Client: My target is the ATP-dependent Clp protease adaptor ClpS from Pelagibacterium: MSDTSTEKSTKTITKPEKPRLHKVILVNDDFTPREFVVTVLKKVFALTEDEAYARMMTAHTHGVCTIAVYTREVAETKAEDAIEAGQRAGFPLMVTTEPEE

My starting design is a 92-residue minibinder: DELLEAIDALEEAVNDPDASVEDIYDAMEDVIRAGKKKDPKLSLRLDVANREARRKLRRVRETGDPASRRRALRVFSNFVGYMRIISPKLSQ

The two are predicted to dock like this:
């Protein structure tokens, strides 16, 4: 029992296991215009223009950049919204999720 | 064309209600292999996609519930979409 939720519930009375937070990750690509990436980061992730540009440039320099952290369901919804925006525009914008430790 | 054939096979597997997530992932590996062969500059992107897919497959193996399967299928489906956009832009 990797969850040990009974142990945690007994120790913290009815406390449910806290949902794991998930990173939403921007993956660099050479096909999606930089201005489009910034637009998506602002609209989907509510970043300021400066924050969005910095995330885009980090992904450009390092290959990937963590955009933000959310609960799993929110992270997956945000990633899907970004992916849909890219595909509707004909760009292969790749946004992935993974658990935060 | 090897890459296009691999993408077609993956899309077919994703749309097959009887396909296991293991079978779909095997098809995705073929796309990754063909993609790296066609354009090695895609390797970082394909490795990140592979990491996400492997994590979803692992989760399906651990839990076996329908939600984990749906999340895995979405990752595979999004990957088909990415490769459909990218493949015509590659040299050869």
């Amino acid at each position: 029992m990797s969850d040990t939720s009974t142990e945690k519930s007994t120790k913290t009375i009815t406390k449910p296991e806290k949902p794991r937070l998930h990173k939403v990750i921007l993956v660099n690509d050479d096909f999606t215009p930089r201005e489009f990436v910034v637009t998506v980061l602002k609209k989907v992730f509510a970043l300021t223009e400066d924050e969005a540009y910095a995330r885009m440039m980090t992904a450009h320099t390092h290959g990937v950049c963590t955009i933000a952290v959310y609960t799993r369901e929110v992270a997956e919804t945000k990633a899907e919204d970004a992916i849909e925006a890219g595909q509707r525009a004909g760009f292969p914008l790749m946004v992935t999720t993974e658990p935060e430790e | 064309d090897e890459l296009l054939e691999a993408i077609d096979a993956l899309e077919e597997a994703v749309n097959d209600p009887d396909a296991s997530v293991e079978d779909i992932y095997d098809a995705m590996e073929d796309v990754i292999r063909a993609g790296k062969k066609k354009d090695p500059k895609l390797s970082l992107r394909l490795d990140v996609a592979n990491r996400e897919a492997r994590r979803k497959l692992r989760r399906v193996r651990e839990t076996g519930d329908p939600a984990s399967r749906r999340r895995a299928l979405r990752v595979f489906s999004n990957f088909v979409g990415y490769m459909r956009i990218i493949s015509p832009k590659l040299s050869q």

How does it sit?

Consultant: Nothing here is measured; all structures and effects on binding are model predictions. Binder helix 3 lies along the target's strands, with R45 forming a salt bridge to target D29. Helix 4 sets Y82, I85 and I86 around target P92, in a loop, while I86 and K89 meet target F31.

Client: What do R45Y and L90N do together?

Consultant: The mutant ranks worse. Tyrosine keeps the hydrogen bond to target P92's backbone but loses the D29 salt bridge, and binder position 90 stops grazing target F31. Either mutation could be responsible.

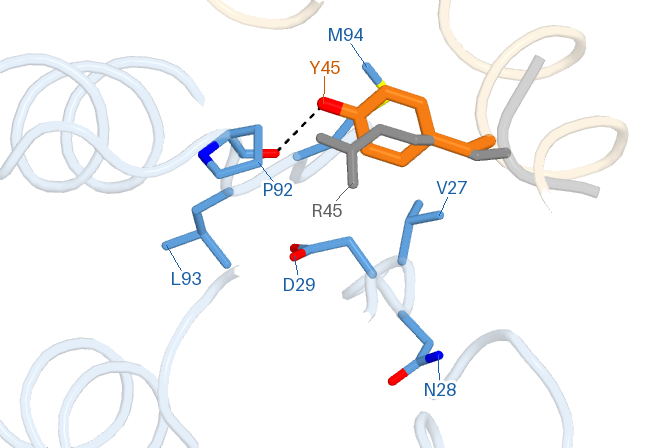
R45Y near target D29, P92 and M94, with the old side chain gray, the new orange and target residues blue. In every panel, a dashed line is a polar contact in that particular model; the text follows the consensus of the predictions, so the two can differ.

Client: And L44I with Y82H?

Consultant: A predicted gain, making this the current lead. Position 44 loses touch with target G63. Histidine trades target I83 for Q87 and hydrogen-bonds to the L93 backbone. That bond may help, though neither mutation is isolated.

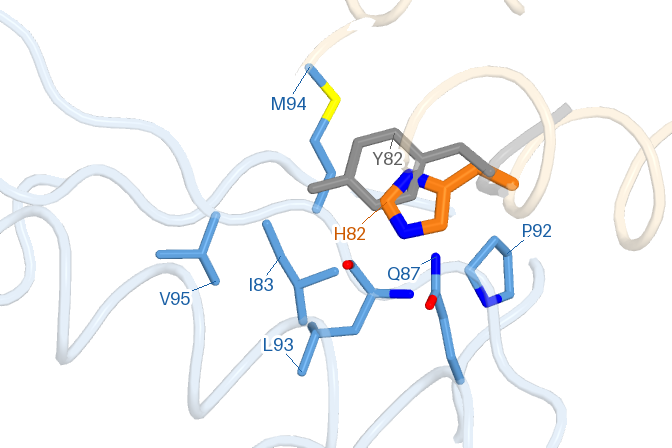
Y82H among target I83, Q87, P92 and L93.

Client: What about A49S, I85R and I86L?

Consultant: A large predicted loss, with no reliable placement of the binder. A49 grazes target M94, and the isoleucines cover target F31 and G90 to P92. A charge may suit that largely nonpolar patch poorly, but the other mutations could contribute.

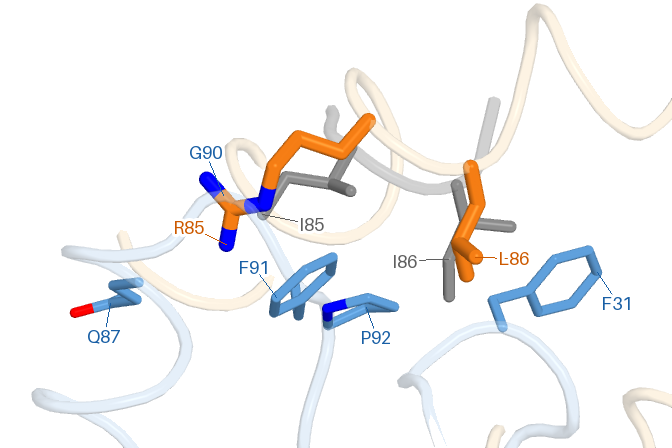
I85R and I86L by target F31, F91 and P92.

Client: K56V alone?

Consultant: It ranks about level, so the current lead stays. Valine gives up a salt bridge to target E76 but also removes a positive charge near target R72, effects that may cancel.

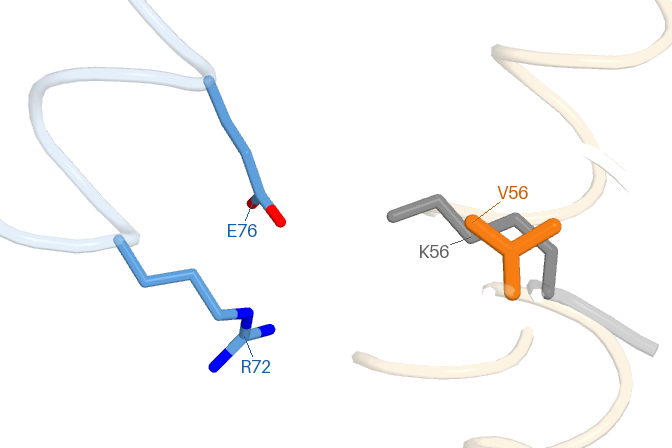
K56V beside target R72 and E76.

Client: How does H82N fare?

Consultant: It is predicted to improve binding and joins the current lead. Asparagine leaves target M94, keeps the P92 contact and L93 backbone bond, and adds a hydrogen bond to Q87. Its compact amide, both donor and acceptor, seems well matched to these polar partners.

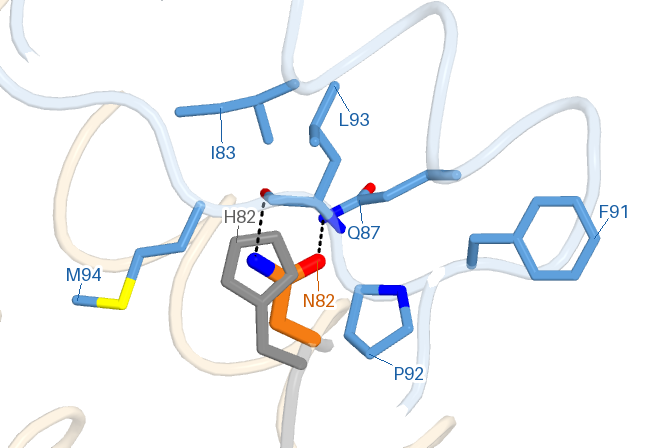
H82N near target Q87, P92 and L93.

Client: E52Q, R59W and K89M?

Consultant: That mutant is far less likely to bind, by the model. The original side chains meet target T96, R72 and F31 respectively. No dependable arrangement emerges for their replacements, so the cause is unclear.

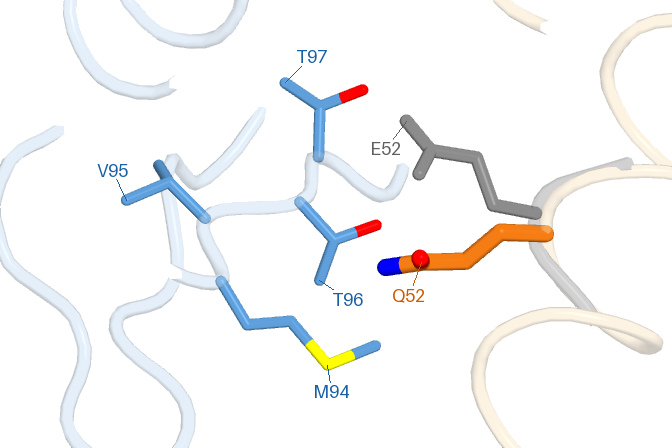
E52Q near target T96 and T97, laid onto the earlier design's pose.

Client: Suppose I combine R45M, R71A and N82R.

Consultant: The ranking hardly moves, and none is kept. Methionine exchanges the salt bridge to target D29 for contact with V27. Alanine drops salt bridges to target E73, E76 and E80, and arginine loses the bonds to target Q87 and L93. New packing may offset these polar losses.

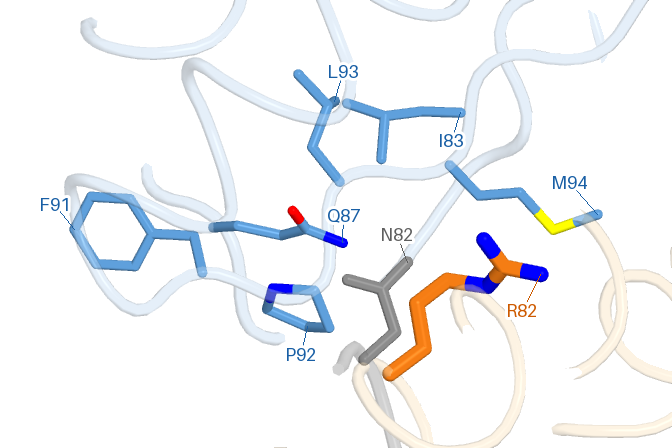
N82R among target Q87, P92, L93 and M94.

Client: What does R55E do?

Consultant: No appreciable change is predicted, so R55 stays. Its contact with target E98 disappears on charge reversal, suggesting that it contributes little.

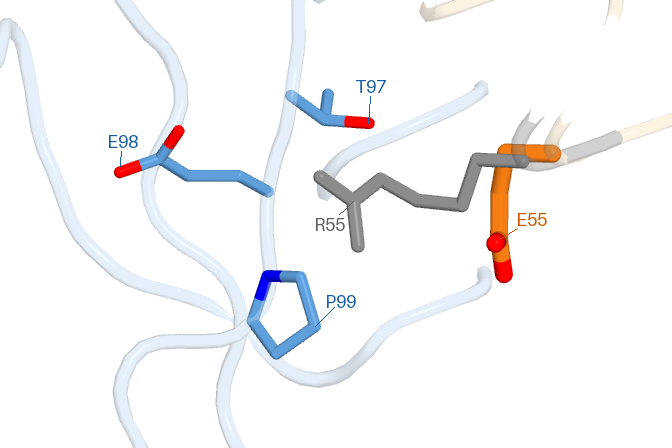
R55E beside target E98 and P99.

Client: R45V with N78F?

Consultant: The pair is predicted to impair binding. Phenylalanine adds contact with target E80 and E84, while valine retains target M94 but loses the D29 salt bridge and P92 backbone bond. Valine may be too short, or the ring may sit poorly beside acidic residues.

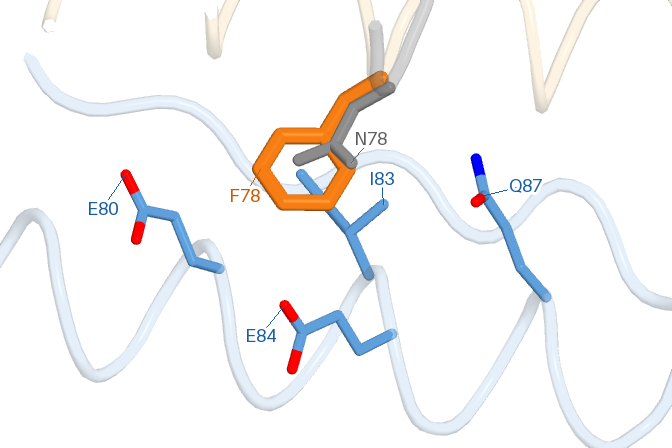
N78F against target E80, I83 and E84.

Client: And I85V?

Consultant: It ranks far worse. Isoleucine spans target Q87, G90, F91 and P92, whereas valine, just a carbon smaller, reaches only P92. Filling the space against this loop appears crucial.

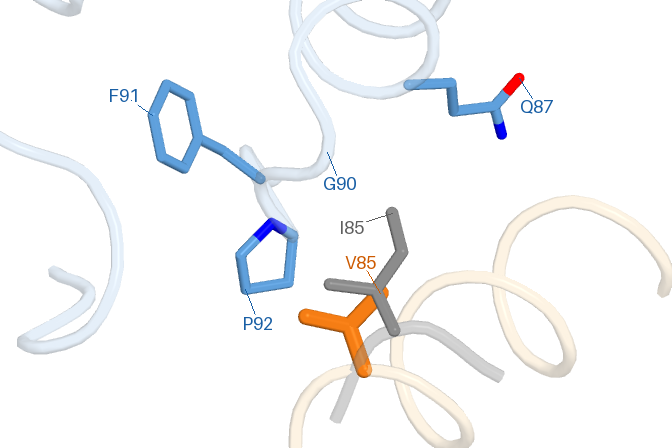
I85V by target Q87, G90, F91 and P92.

Client: What if E52K accompanies R55E?

Consultant: The prediction is essentially unchanged, and neither carries forward. Position 52 shifts its hydrogen bonding from target T96 to T97, while position 55 leaves target E98 and sits near the like-charged E76. This edge seems tolerant of swapped charges.

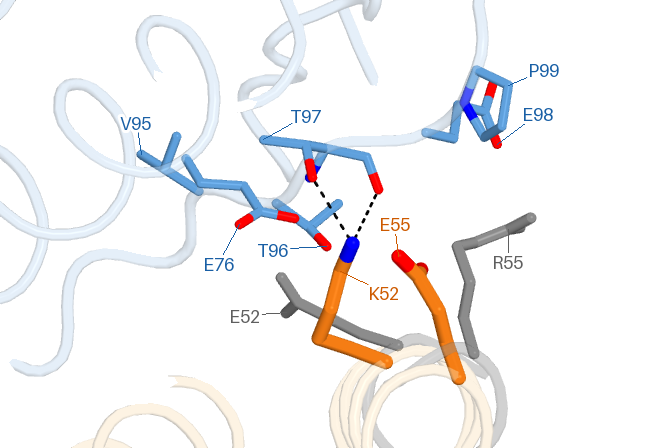
E52K and R55E near target E76, T96, T97 and E98.

Client: How about V48Y?

Consultant: It roughly ties with the current lead, which stands. Tyrosine meets target I25, V27 and V64 in place of M94 and T96. There seems to be room for a ring, without net benefit.

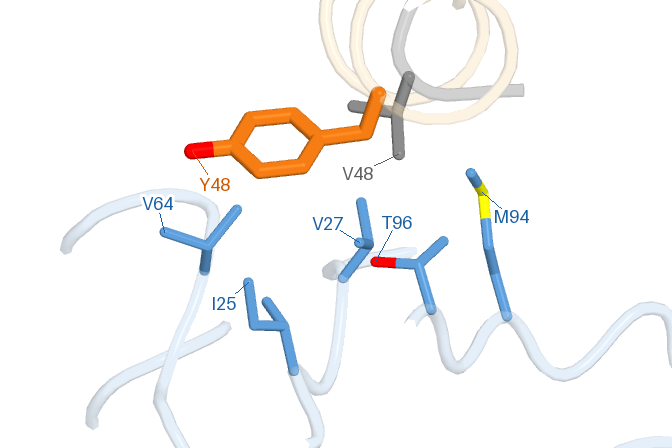
V48Y among target I25, V27, V64 and M94.

Client: R71K, N82Y and I85L?

Consultant: Together they bring a large predicted loss. Lysine keeps only the salt bridge to target E76, tyrosine forfeits the bonds to target Q87 and L93, and leucine no longer reaches Q87. A poorer fit around that loop is plausible, but the effects cannot be separated.

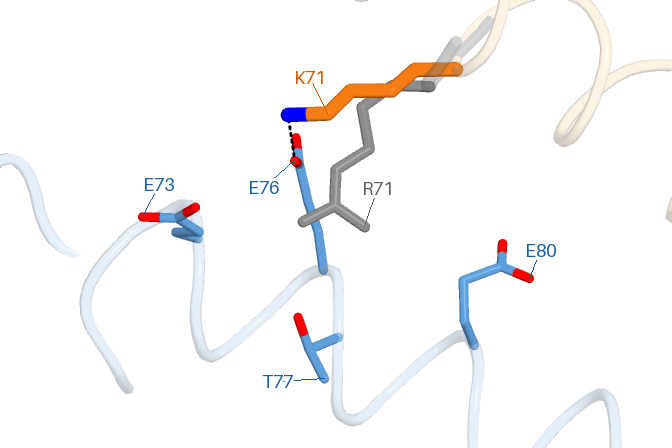
R71K facing target E73, E76, T77 and E80.

Client: R45Y paired with N82R?

Consultant: Neither a predicted gain nor a loss, so both are set aside. Tyrosine loses the salt bridge to target D29 but reaches V27; arginine gives up the bonds to target Q87 and L93 but touches M94. Packing may again compensate.

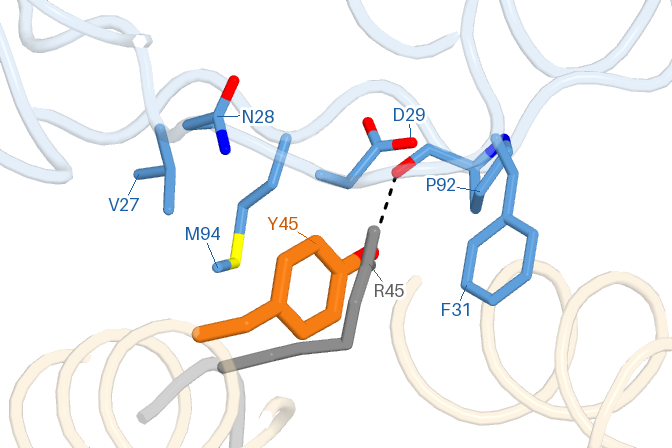
R45Y beside target V27, D29, P92 and M94.

Client: What happens with A49P and K89N?

Consultant: They are predicted to impair binding severely. Position 49 loses its light touch on target M94, and asparagine only grazes target F31, where lysine rests firmly. Proline may distort helix 3, and the shorter side chain at 89 may leave F31 poorly covered; either could explain the drop.

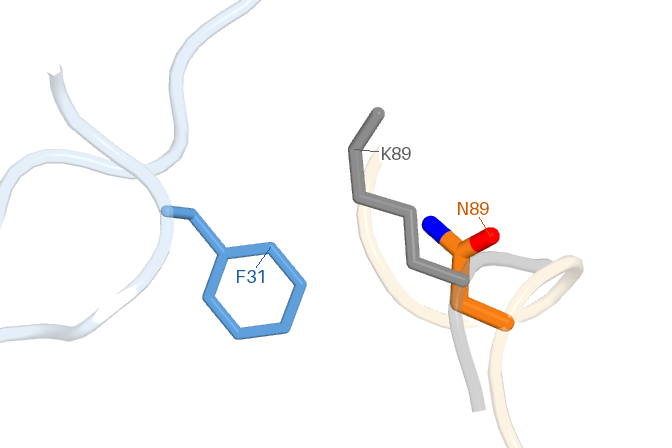
K89N beside target F31.

Client: And R45Y with R59Y and A72L?

Consultant: This mutant ranks better and becomes the current lead. Y45 lies against target V27, D29 and M94, preserving the P92 backbone bond. Y59 replaces a like-charge pairing with a hydrogen bond to target R72. Binder position 72 has no lasting target contact before or after. Since the other R45Y mutants bring no gain, relieved repulsion at 59 is a plausible but unproven explanation.

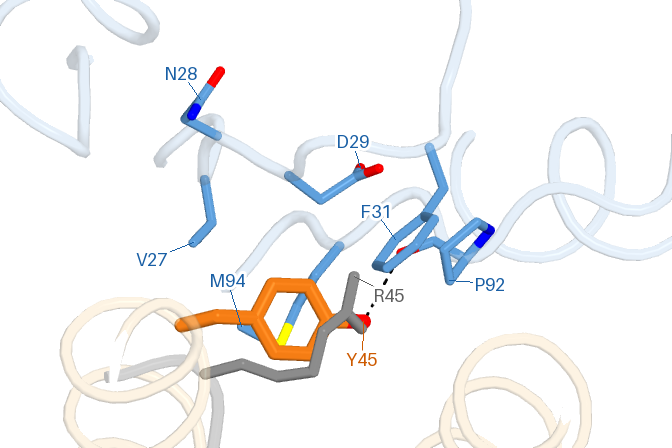
R45Y among target V27, D29, P92 and M94.

Client: How about Y45D, E52H and K89D?

Consultant: By the model, that mutant is far less likely to bind, and its placement is uncertain. In the current lead, Y45 touches target D29, E52 hydrogen-bonds to target T97 and K89 rests on target F31. Aspartate might repel D29 from position 45 and offer too little nonpolar surface at 89, but no trustworthy contacts confirm this or rule out E52H.

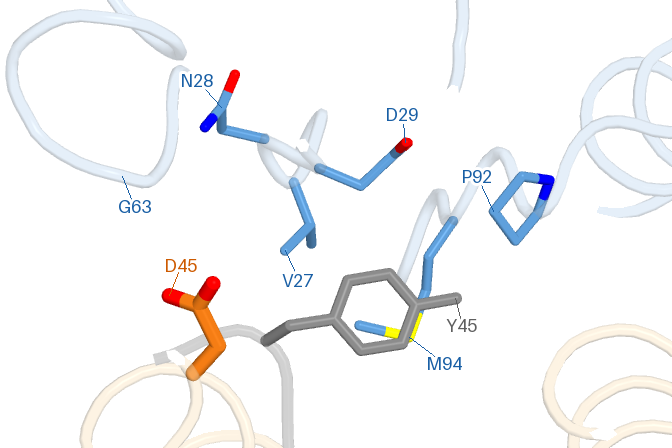
Y45D near target V27, D29 and M94, laid onto the earlier design's pose.

Client: R55T, R71M and I86V?

Consultant: The mutant ranks about the same, leaving the current lead in place. Threonine keeps target P99 but not E98, methionine still meets target E76, and valine retains target F31 and P92. With most of the packing preserved, these positions seem forgiving.

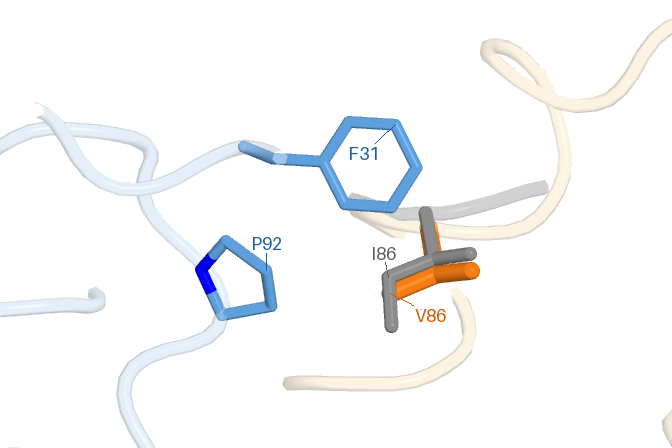
I86V beside target F31 and P92.

Client: Which design comes out best overall?

Consultant: The one carrying L44I, R45Y, R59Y, A72L and Y82N, the last reached by way of histidine. It ranks far better than the start, and its interface is predicted with confidence.

Its sequence is: DELLEAIDALEEAVNDPDASVEDIYDAMEDVIRAGKKKDPKLSIYLDVANREARRKLRYVRETGDPASRRRLLRVFSNFVGNMRIISPKLSQ

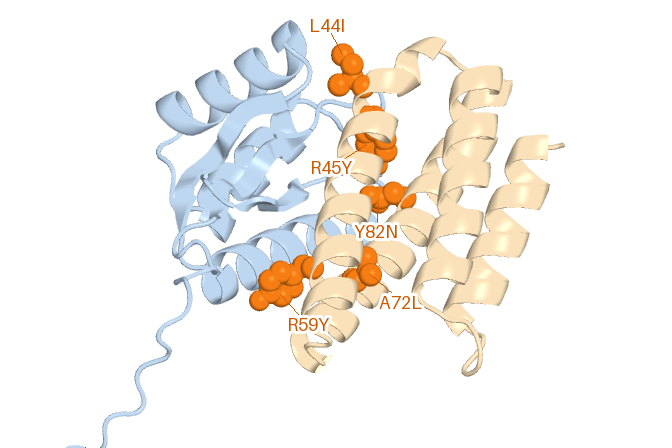
The whole final complex, with the target pale blue, the binder pale orange and side chains that differ from the start as orange spheres.

Client: So what does this target want from a binder?

Consultant: The predictions favor a close fit to the target's Q87 to L93 stretch. The clearest evidence, from single mutations, supports isoleucine over valine at binder position 85 and asparagine over histidine at 82, where the amide bonds to target Q87 and L93. Alongside them, isoleucine or valine at 86 and lysine at 89 cover target F31.

On helix 3, they favor a large side chain at 45 reaching target M94, such as tyrosine, arginine or methionine, with alanine at 49 and, more tentatively, tyrosine at 59 facing target R72. Binder positions 48, 55, 56 and 71 show room for change.

Avoid shortening I85. Be wary too of replacing A49 or K89, or of putting aspartate at 45 or arginine or leucine at 85: each accompanies a large predicted loss, though always with other mutations.